Side-chain swaps in an antibody Fv directed at a HIT family protein

A loop tyrosine, touched by both antibody chains, is the most distinctive residue of this site on the HIT family protein of Ligilactobacillus acidipiscis. All structures and changes in binding described here are computed, and none is confirmed by measurement.

Target sequence: MCLFCQIIAHQIPSYKIWEGETTLIILDNAQDMNYHMLIMPKKHVTNIMACDQETLSHLIKVIQMISNHCIDHGFTGVNILNANGKAAGQLIQHLHFHLLARKNGWY

Starting Fv: VH: QVQLVQSGAEVKKPGSSVKVSCKASGGSFSKYFYSWVRQAPGQGLEWMGSINPSNGKTNYAQKFQGRVTITADESTSTAYMELSSLRSEDTAVYYCARLDGSYMDHWGQGTLVTVSS VL: DIQMTQSPSSVSASVGDRVTITCRASQGIGYILNWYQQKPGKAPKLLIYAVFFLQSGVPSRFSGSGSGTDFTLTISSLQPEDFATYYCQQAYGGYTFGQGTKVEIK

Modelled complex:
Amino acid sequence: MCLFCQIIAHQIPSYKIWEGETTLIILDNAQDMNYHMLIMPKKHVTNIMACDQETLSHLIKVIQMISNHCIDHGFTGVNILNANGKAAGQLIQHLHFHLLARKNGWY
Amino acid sequence: QVQLVQSGAEVKKPGSSVKVSCKASGGSFSKYFYSWVRQAPGQGLEWMGSINPSNGKTNYAQKFQGRVTITADESTSTAYMELSSLRSEDTAVYYCARLDGSYMDHWGQGTLVTVSS
Amino acid sequence: DIQMTQSPSSVSASVGDRVTITCRASQGIGYILNWYQQKPGKAPKLLIYAVFFLQSGVPSRFSGSGSGTDFTLTISSLQPEDFATYYCQQAYGGYTFGQGTKVEIK
Repeated sequence: MCLFCQIIAHQIPSYKIWEGETTLIILDNAQDMNYHMLIMPKKHVTNIMACDQETLSHLIKVIQMISNHCIDHGFTGVNILNANGKAAGQLIQHLHFHLLARKNGWY
Repeated sequence: QVQLVQSGAEVKKPGSSVKVSCKASGGSFSKYFYSWVRQAPGQGLEWMGSINPSNGKTNYAQKFQGRVTITADESTSTAYMELSSLRSEDTAVYYCARLDGSYMDHWGQGTLVTVSS
Repeated sequence: DIQMTQSPSSVSASVGDRVTITCRASQGIGYILNWYQQKPGKAPKLLIYAVFFLQSGVPSRFSGSGSGTDFTLTISSLQPEDFATYYCQQAYGGYTFGQGTKVEIK
């Protein structure tokens, strides 16, 4: 059972930002202190190539919703990153998107 | 809808112990952590500890380590907090709260525990 | 333990005023900061989590800001139901609350 599946199953704690029926957003505790969120399907899907189109379409809608929320709260931009496969730097084999909210001057 | 209902007020003597219950309804008990937070009269909020009912693991504030025991019973959807070696300084309202990850999204009504000689 | 210090201890304000409450952590906690409201004789109620996100049912006049060690709760136009005590709470390591800020009628 992967790390994200353990979080979804409440076996280990996380900082939950938003939870829908099929999608979870958590705050990542990255050392860089960015406002860094992870967006993922609740079901275990390894990567974008293995994900069905309905799930992908819903994930994109959720990413848009949370991006708009960041802009509404004074962030001026967002990065959206997705790595698929170990060769691309995917460490956890559960599909997830990184969202980094950015401000002018960071601070 | 989620509700946390706590046991009634208690009056205790110094040196005794108290056990407060917190029954959860309207949700999946084992999908959340539960915390205990107390508030002395006229004072702020003080976290005591928490439990994951699904595996029984606890996390206690350092101040209460050794005096507090937090347990959960999945069959009754009830969390418990027991505080031993009571002192007058332990007079407070004791709240249970549901943790949705790292924030307390639902709170019980509170249980007044009075410690007097 | 991570200590949370709120300022001011109390504020007297009128309906319609802009109220700002600050909270400082003794070490960096990123964005792992929540705000709670407590009215006399009642349990606390979650207002804001992760610095910015309003809990369901919380009016948009409440907002949060900050990162790292310095955080702010703002009420843009104070309403009669907003007279209460406000607590910040970190969840980066354990769960520690600030000492509270009482918002009172002027």

Binder residues carry H: (heavy chain) or L: (light chain), target residues have no prefix, and numbering is sequential along each chain. Initially, the heavy chain follows the target loop from His10 to Lys16, which includes that tyrosine, Tyr15, while CDR-L2 reaches Tyr35 and the helix bearing His69 and His73. Each design is made from the baseline, the best design so far, and compared with it.

Design 1. Predicted affinity following L:Tyr49Leu turns out lower, and the baseline stands. This framework tyrosine rests against Ile17 and hydrogen-bonds to its backbone. Leucine cannot be placed reliably, but it lacks the hydroxyl and ring, which plausibly explains the loss.

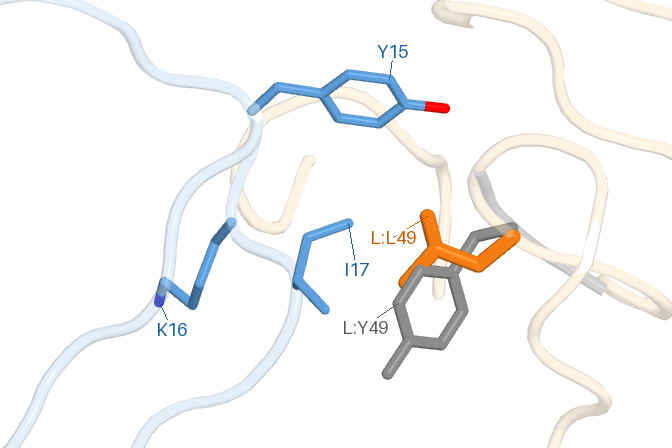
L:Tyr49Leu near Tyr15, Lys16 and Ile17, with the old side chain gray, the new one orange and target residues blue. Each close-up shows one of several predicted models, with close polar atoms joined by dashes; only those that persist from model to model count as bonds in the text.

Design 2. Relative to the baseline, H:Ser102Arg gives an equivalent predicted binder and is not kept. Serine in CDR-H3 touches Tyr15, and the longer arginine reaches Ser14 as well, without evident benefit.

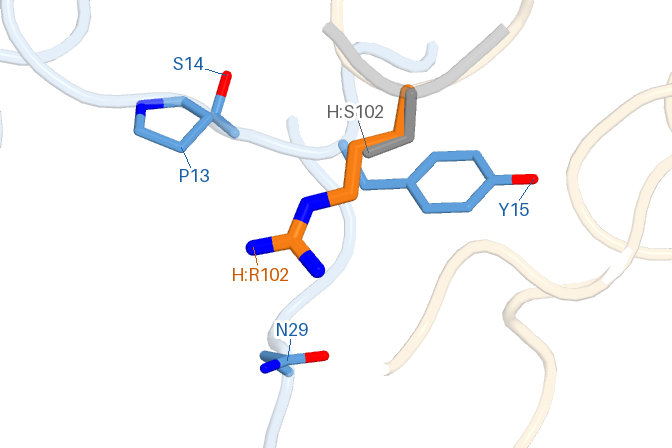
H:Ser102Arg with target residues Pro13, Ser14, Tyr15 and Asn29.

Design 3. L:Phe52Asp is modelled as equivalent to the baseline and is set aside. Phenylalanine in CDR-L2 lies against Tyr35, His73 and Phe75, with a backbone hydrogen bond to His73. Aspartate still touches His73 but hydrogen-bonds to Tyr35 and His69. Elsewhere, L:Tyr31 gains Phe75 and L:Phe53 gains Met37, while H:Asn52 loses its bond to His10. The new contacts may offset the lost aromatic packing.

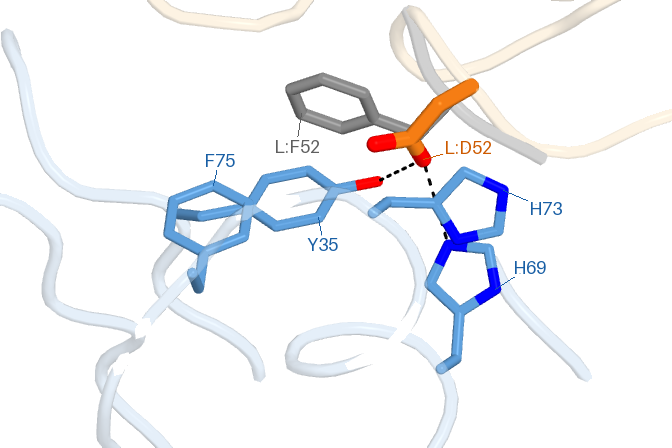
L:Phe52Asp among Tyr35, His69, His73 and Phe75.

Design 4. The variant L:Tyr92Leu shows no change in computed affinity, so tyrosine stays. This CDR-L3 residue only grazes Asn29, and leucine makes no lasting contact, so there seems little to lose.

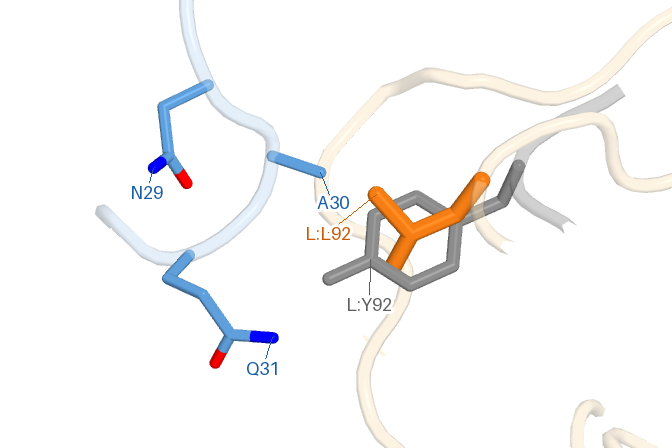
L:Tyr92Leu with target residues Asn29, Ala30 and Gln31.

Design 5. For H:Ser30Arg + L:Ile32Ala, the predicted verdict is improved binding, and both swaps enter the baseline. In CDR-H1, arginine merely brushes His10, as serine does. In CDR-L1, alanine keeps isoleucine's contact with Tyr15 but gives up Asn29, to which the backbones of L:Ile29 and L:Tyr31 now hydrogen-bond. A smaller side chain may let the loop settle closer, although neither swap is tested alone here.

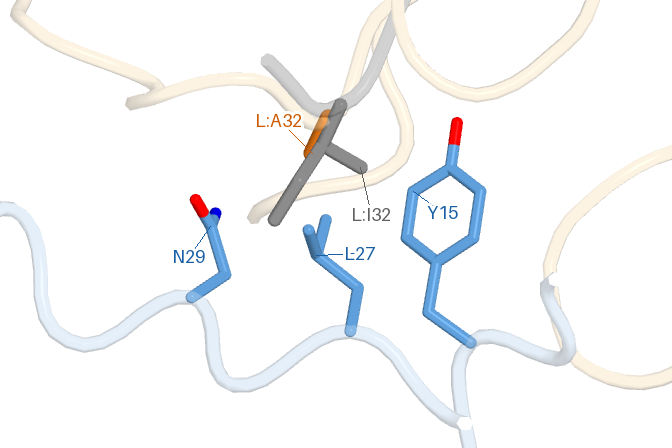
L:Ile32Ala with target residues Tyr15, Leu27 and Asn29.

Design 6. As for H:Ser102Lys, the Fv is predicted to bind better, and the swap is carried forward. In this baseline, serine touches Tyr15 and hydrogen-bonds to the Ser14 backbone. Lysine lies along Pro13, Ser14 and Tyr15, suggesting a gain from its long aliphatic chain. Charge alone is a doubtful explanation, since no salt bridge appears and arginine brings no gain on the earlier baseline.

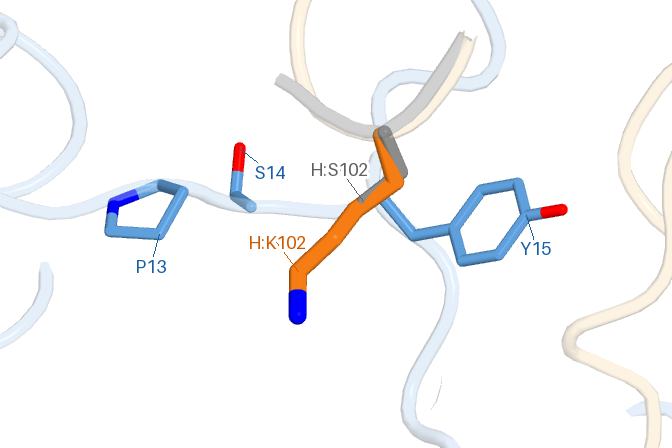
H:Ser102Lys beside Pro13, Ser14 and Tyr15.

Design 7. Computed affinity following H:Phe33Tyr + H:Gly101Ser is essentially unchanged, and neither swap is kept. In CDR-H1, tyrosine retains phenylalanine's contact with Pro13 but not Ile12. In CDR-H3, where glycine skims Pro13 and Ser14, serine meets Ser14 and hydrogen-bonds to its backbone. Meanwhile, H:Asn52 loses its bond to Gln11 and H:Lys102 leaves Pro13, so gains and losses may cancel.

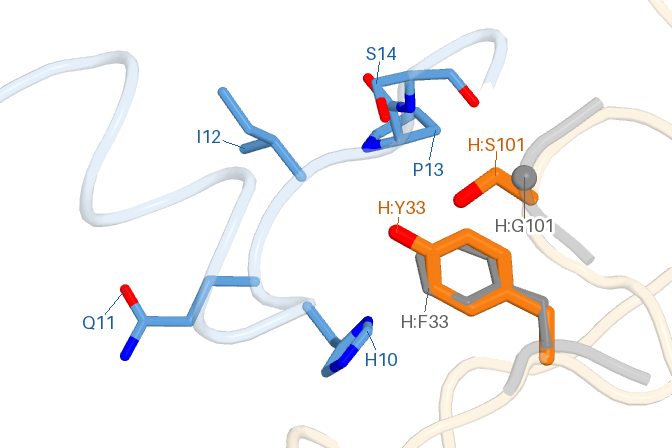
H:Phe33Tyr + H:Gly101Ser along the target from His10 to Ser14.

Design 8. Relative to the baseline, H:Lys102Tyr is expected to bind equally well, and lysine stays. Tyrosine covers the same stretch, Pro13 to Tyr15, although H:Asn52 loses its bond to Gln11 and L:Ala91 its contact with Tyr15. A ring can apparently supply the packing without a positive charge.

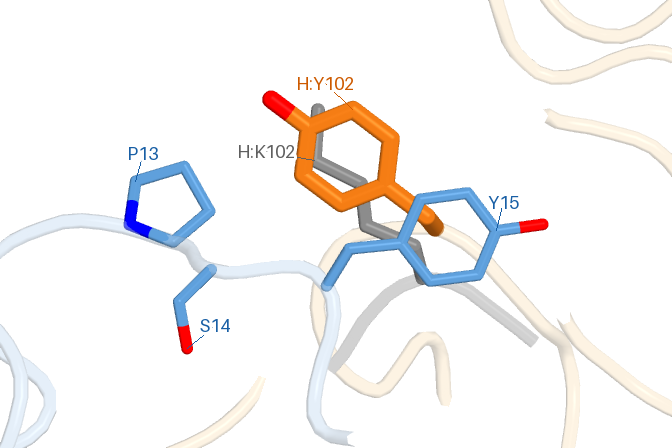
H:Lys102Tyr beside Pro13, Ser14 and Tyr15.

Design 9. L:Tyr92Ser comes out equivalent to the baseline in predicted binding and is not adopted. Here the tyrosine both contacts and hydrogen-bonds to Gln31, whereas serine only brushes Asn29. Those Gln31 interactions therefore seem dispensable.

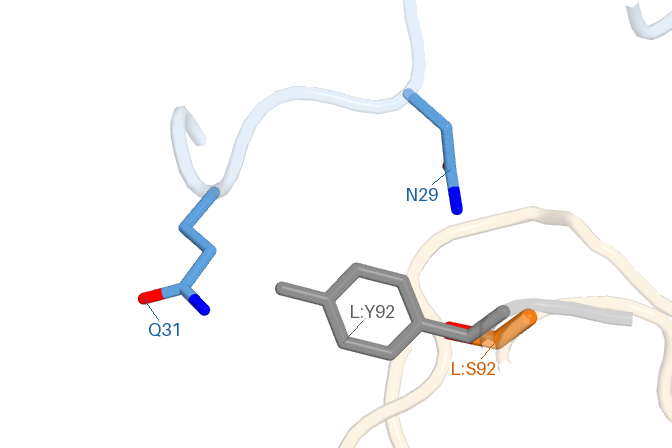
L:Tyr92Ser with target residues Asn29 and Gln31.

Design 10. The variant L:Ala32Val shows a large loss in predicted affinity and is rejected. Valine keeps Tyr15 and, like the original isoleucine, also touches Asn29. Across the interface, H:Lys102 loses Pro13 and Ser14, and L:Ala91 loses Tyr15. A branched side chain may act as a wedge here, adding one local contact while displacing others.

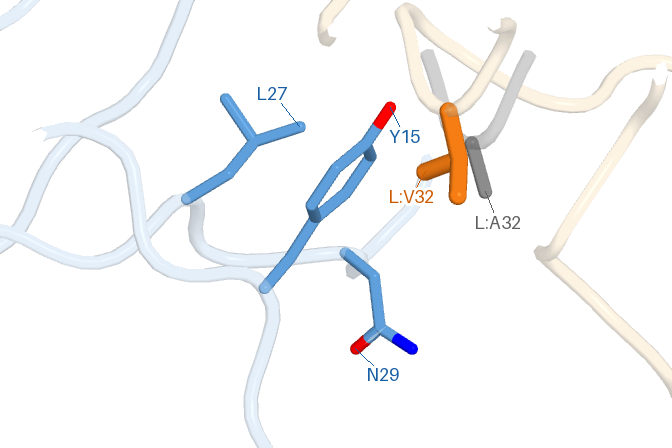
L:Ala32Val with target residues Tyr15, Leu27 and Asn29.

Design 11. For H:Lys31Ser, the computed verdict is steady binding, and the baseline stands. Either CDR-H1 residue rests on His10 and bonds to it through the binder's backbone, which probably explains the tolerance. Added packing of H:Asp100 against Lys16 makes no evident difference.

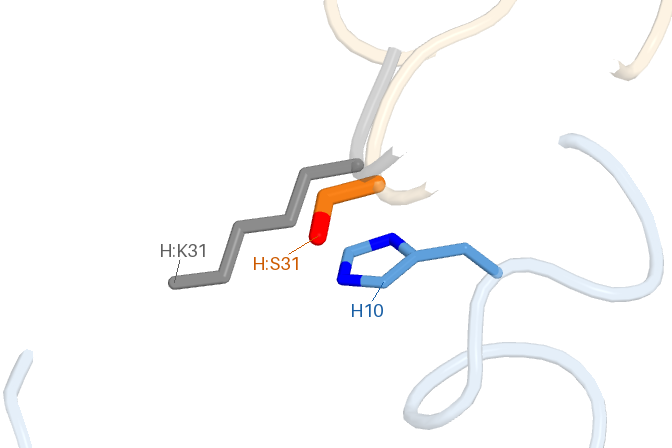
H:Lys31Ser beside His10 of the target.

Design 12. As for H:Phe33Leu, the Fv is predicted to bind about as well as before, and phenylalanine stays. Leucine holds Pro13 but not Ile12, and H:Lys102 loses Pro13. As in design 7, the Ile12 contact appears to matter little.

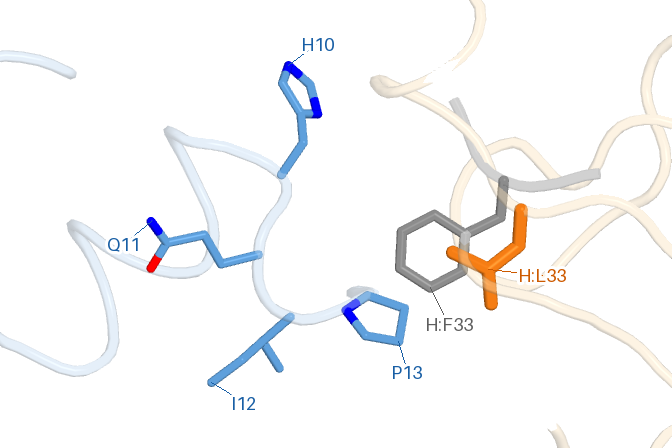
H:Phe33Leu near His10, Gln11, Ile12 and Pro13.

Design 13. Predicted affinity following L:Phe52Trp turns out higher, and the swap joins the baseline. Phenylalanine at this stage touches only Tyr35 and Phe75. Tryptophan keeps both and extends to His69, Cys70 and His73. The larger indole plausibly bridges strand and helix more fully than either phenylalanine or aspartate.

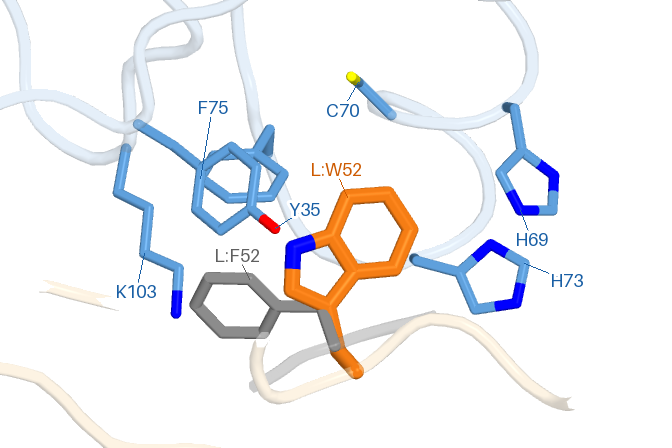
L:Phe52Trp among Tyr35, His69, Cys70, His73 and Phe75.

Design 14. Relative to the baseline, H:Lys102Tyr + L:Gly28His yields an equivalent modelled binder and is not retained. Tyrosine again covers Pro13 to Tyr15 but lacks lysine's backbone bond to Ser14. In CDR-L1, histidine forfeits glycine's backbone bond to Gln31 and finds no stable partner. Bonds from H:Lys31 to His10 and H:Asn52 to Gln11 also disappear, as does the contact of H:Phe33 with Ile12. The contacts do not explain why these losses are tolerated.

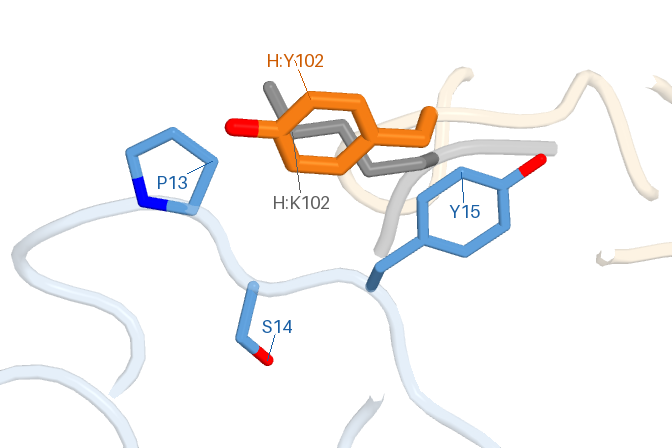
H:Lys102Tyr with target residues Pro13, Ser14 and Tyr15.

Design 15. L:Tyr31Ile + L:Ala91Ile is predicted to bind far more weakly than the baseline and is discarded. L:Ile31 keeps Leu27 and Tyr35, trades Asn34 for Ala30, and moves its backbone bond from Asn29 to Ala30. In CDR-L3, L:Ile91 still touches Tyr15 and gains a backbone bond to it, while L:Leu33 loses its own. Among wider shifts, the heavy chain loses contacts with Gln11 and Ile12, and H:Asp100 approaches the like-charged Glu19. New contacts with Lys16 and Tyr35 evidently do not compensate. Crowding at Tyr15 is plausible, but neither swap can be blamed individually.

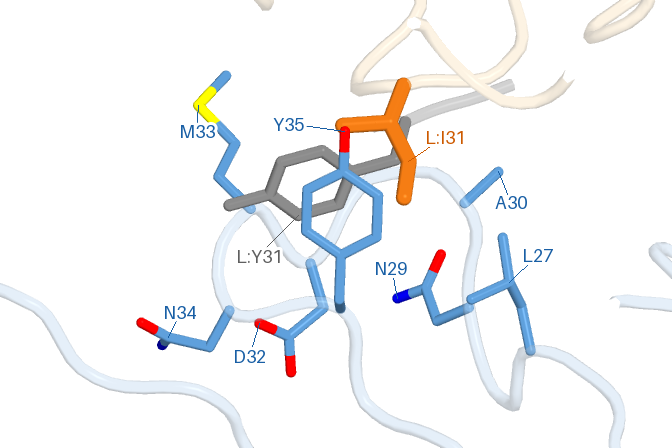
L:Tyr31Ile with target residues Leu27, Asn29, Ala30, Asn34 and Tyr35.

Design 16. The variant L:Ala91Asp shows a large loss in computed affinity, so alanine stays. Aspartate preserves the packing against Tyr15 and adds a hydrogen bond, so the contacts alone do not explain the loss. Burying a larger, charged group probably costs more than that bond returns.

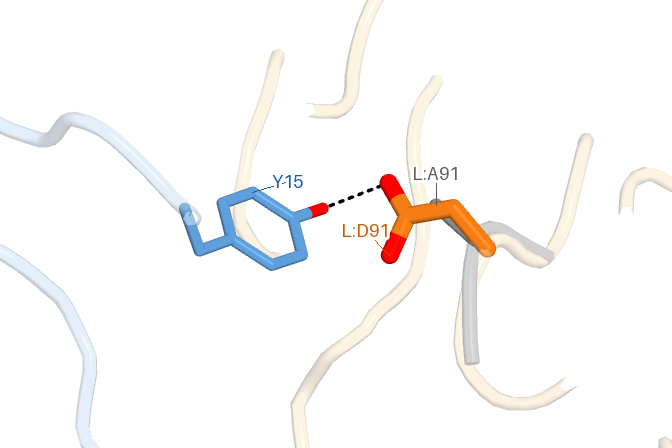
L:Ala91Asp beside Tyr15 of the target.

The best overall is design 13, which carries H:Ser30Arg + H:Ser102Lys + L:Ile32Ala + L:Phe52Trp. It is predicted to bind far better than the starting Fv, and its interface is modelled with confidence.

Final Fv: VH: QVQLVQSGAEVKKPGSSVKVSCKASGGSFRKYFYSWVRQAPGQGLEWMGSINPSNGKTNYAQKFQGRVTITADESTSTAYMELSSLRSEDTAVYYCARLDGKYMDHWGQGTLVTVSS VL: DIQMTQSPSSVSASVGDRVTITCRASQGIGYALNWYQQKPGKAPKLLIYAVWFLQSGVPSRFSGSGSGTDFTLTISSLQPEDFATYYCQQAYGGYTFGQGTKVEIK

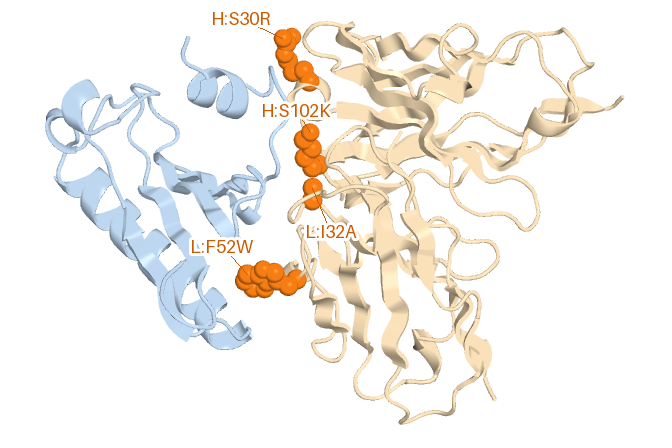
The final complex, with the target pale blue, the binder pale orange and side chains that differ from the start as orange spheres.

The predictions favor a binder that encloses Tyr15 without crowding it. Small side chains suit L:Ala32 and L:Ala91, while H:Tyr103 and L:Ala50 add packing and L:Asn34 a hydrogen bond. Larger residues are favored on either side: lysine or tyrosine at H:102 along Pro13 to Tyr15, and tryptophan at L:52, which joins L:Phe53 across Tyr35 and the helix. L:Tyr49 is worth keeping against Ile17, and H:Asp100 forms a salt bridge with Lys16, although its contribution is untested.

H:31, H:33 and L:92 tolerate the swaps tried. The changes to avoid, by prediction, are leucine at L:49, a branched residue at L:32, aspartate at L:91, and paired isoleucines at L:31 and L:91. Around Tyr15, a close fit appears to count for more than an extra contact.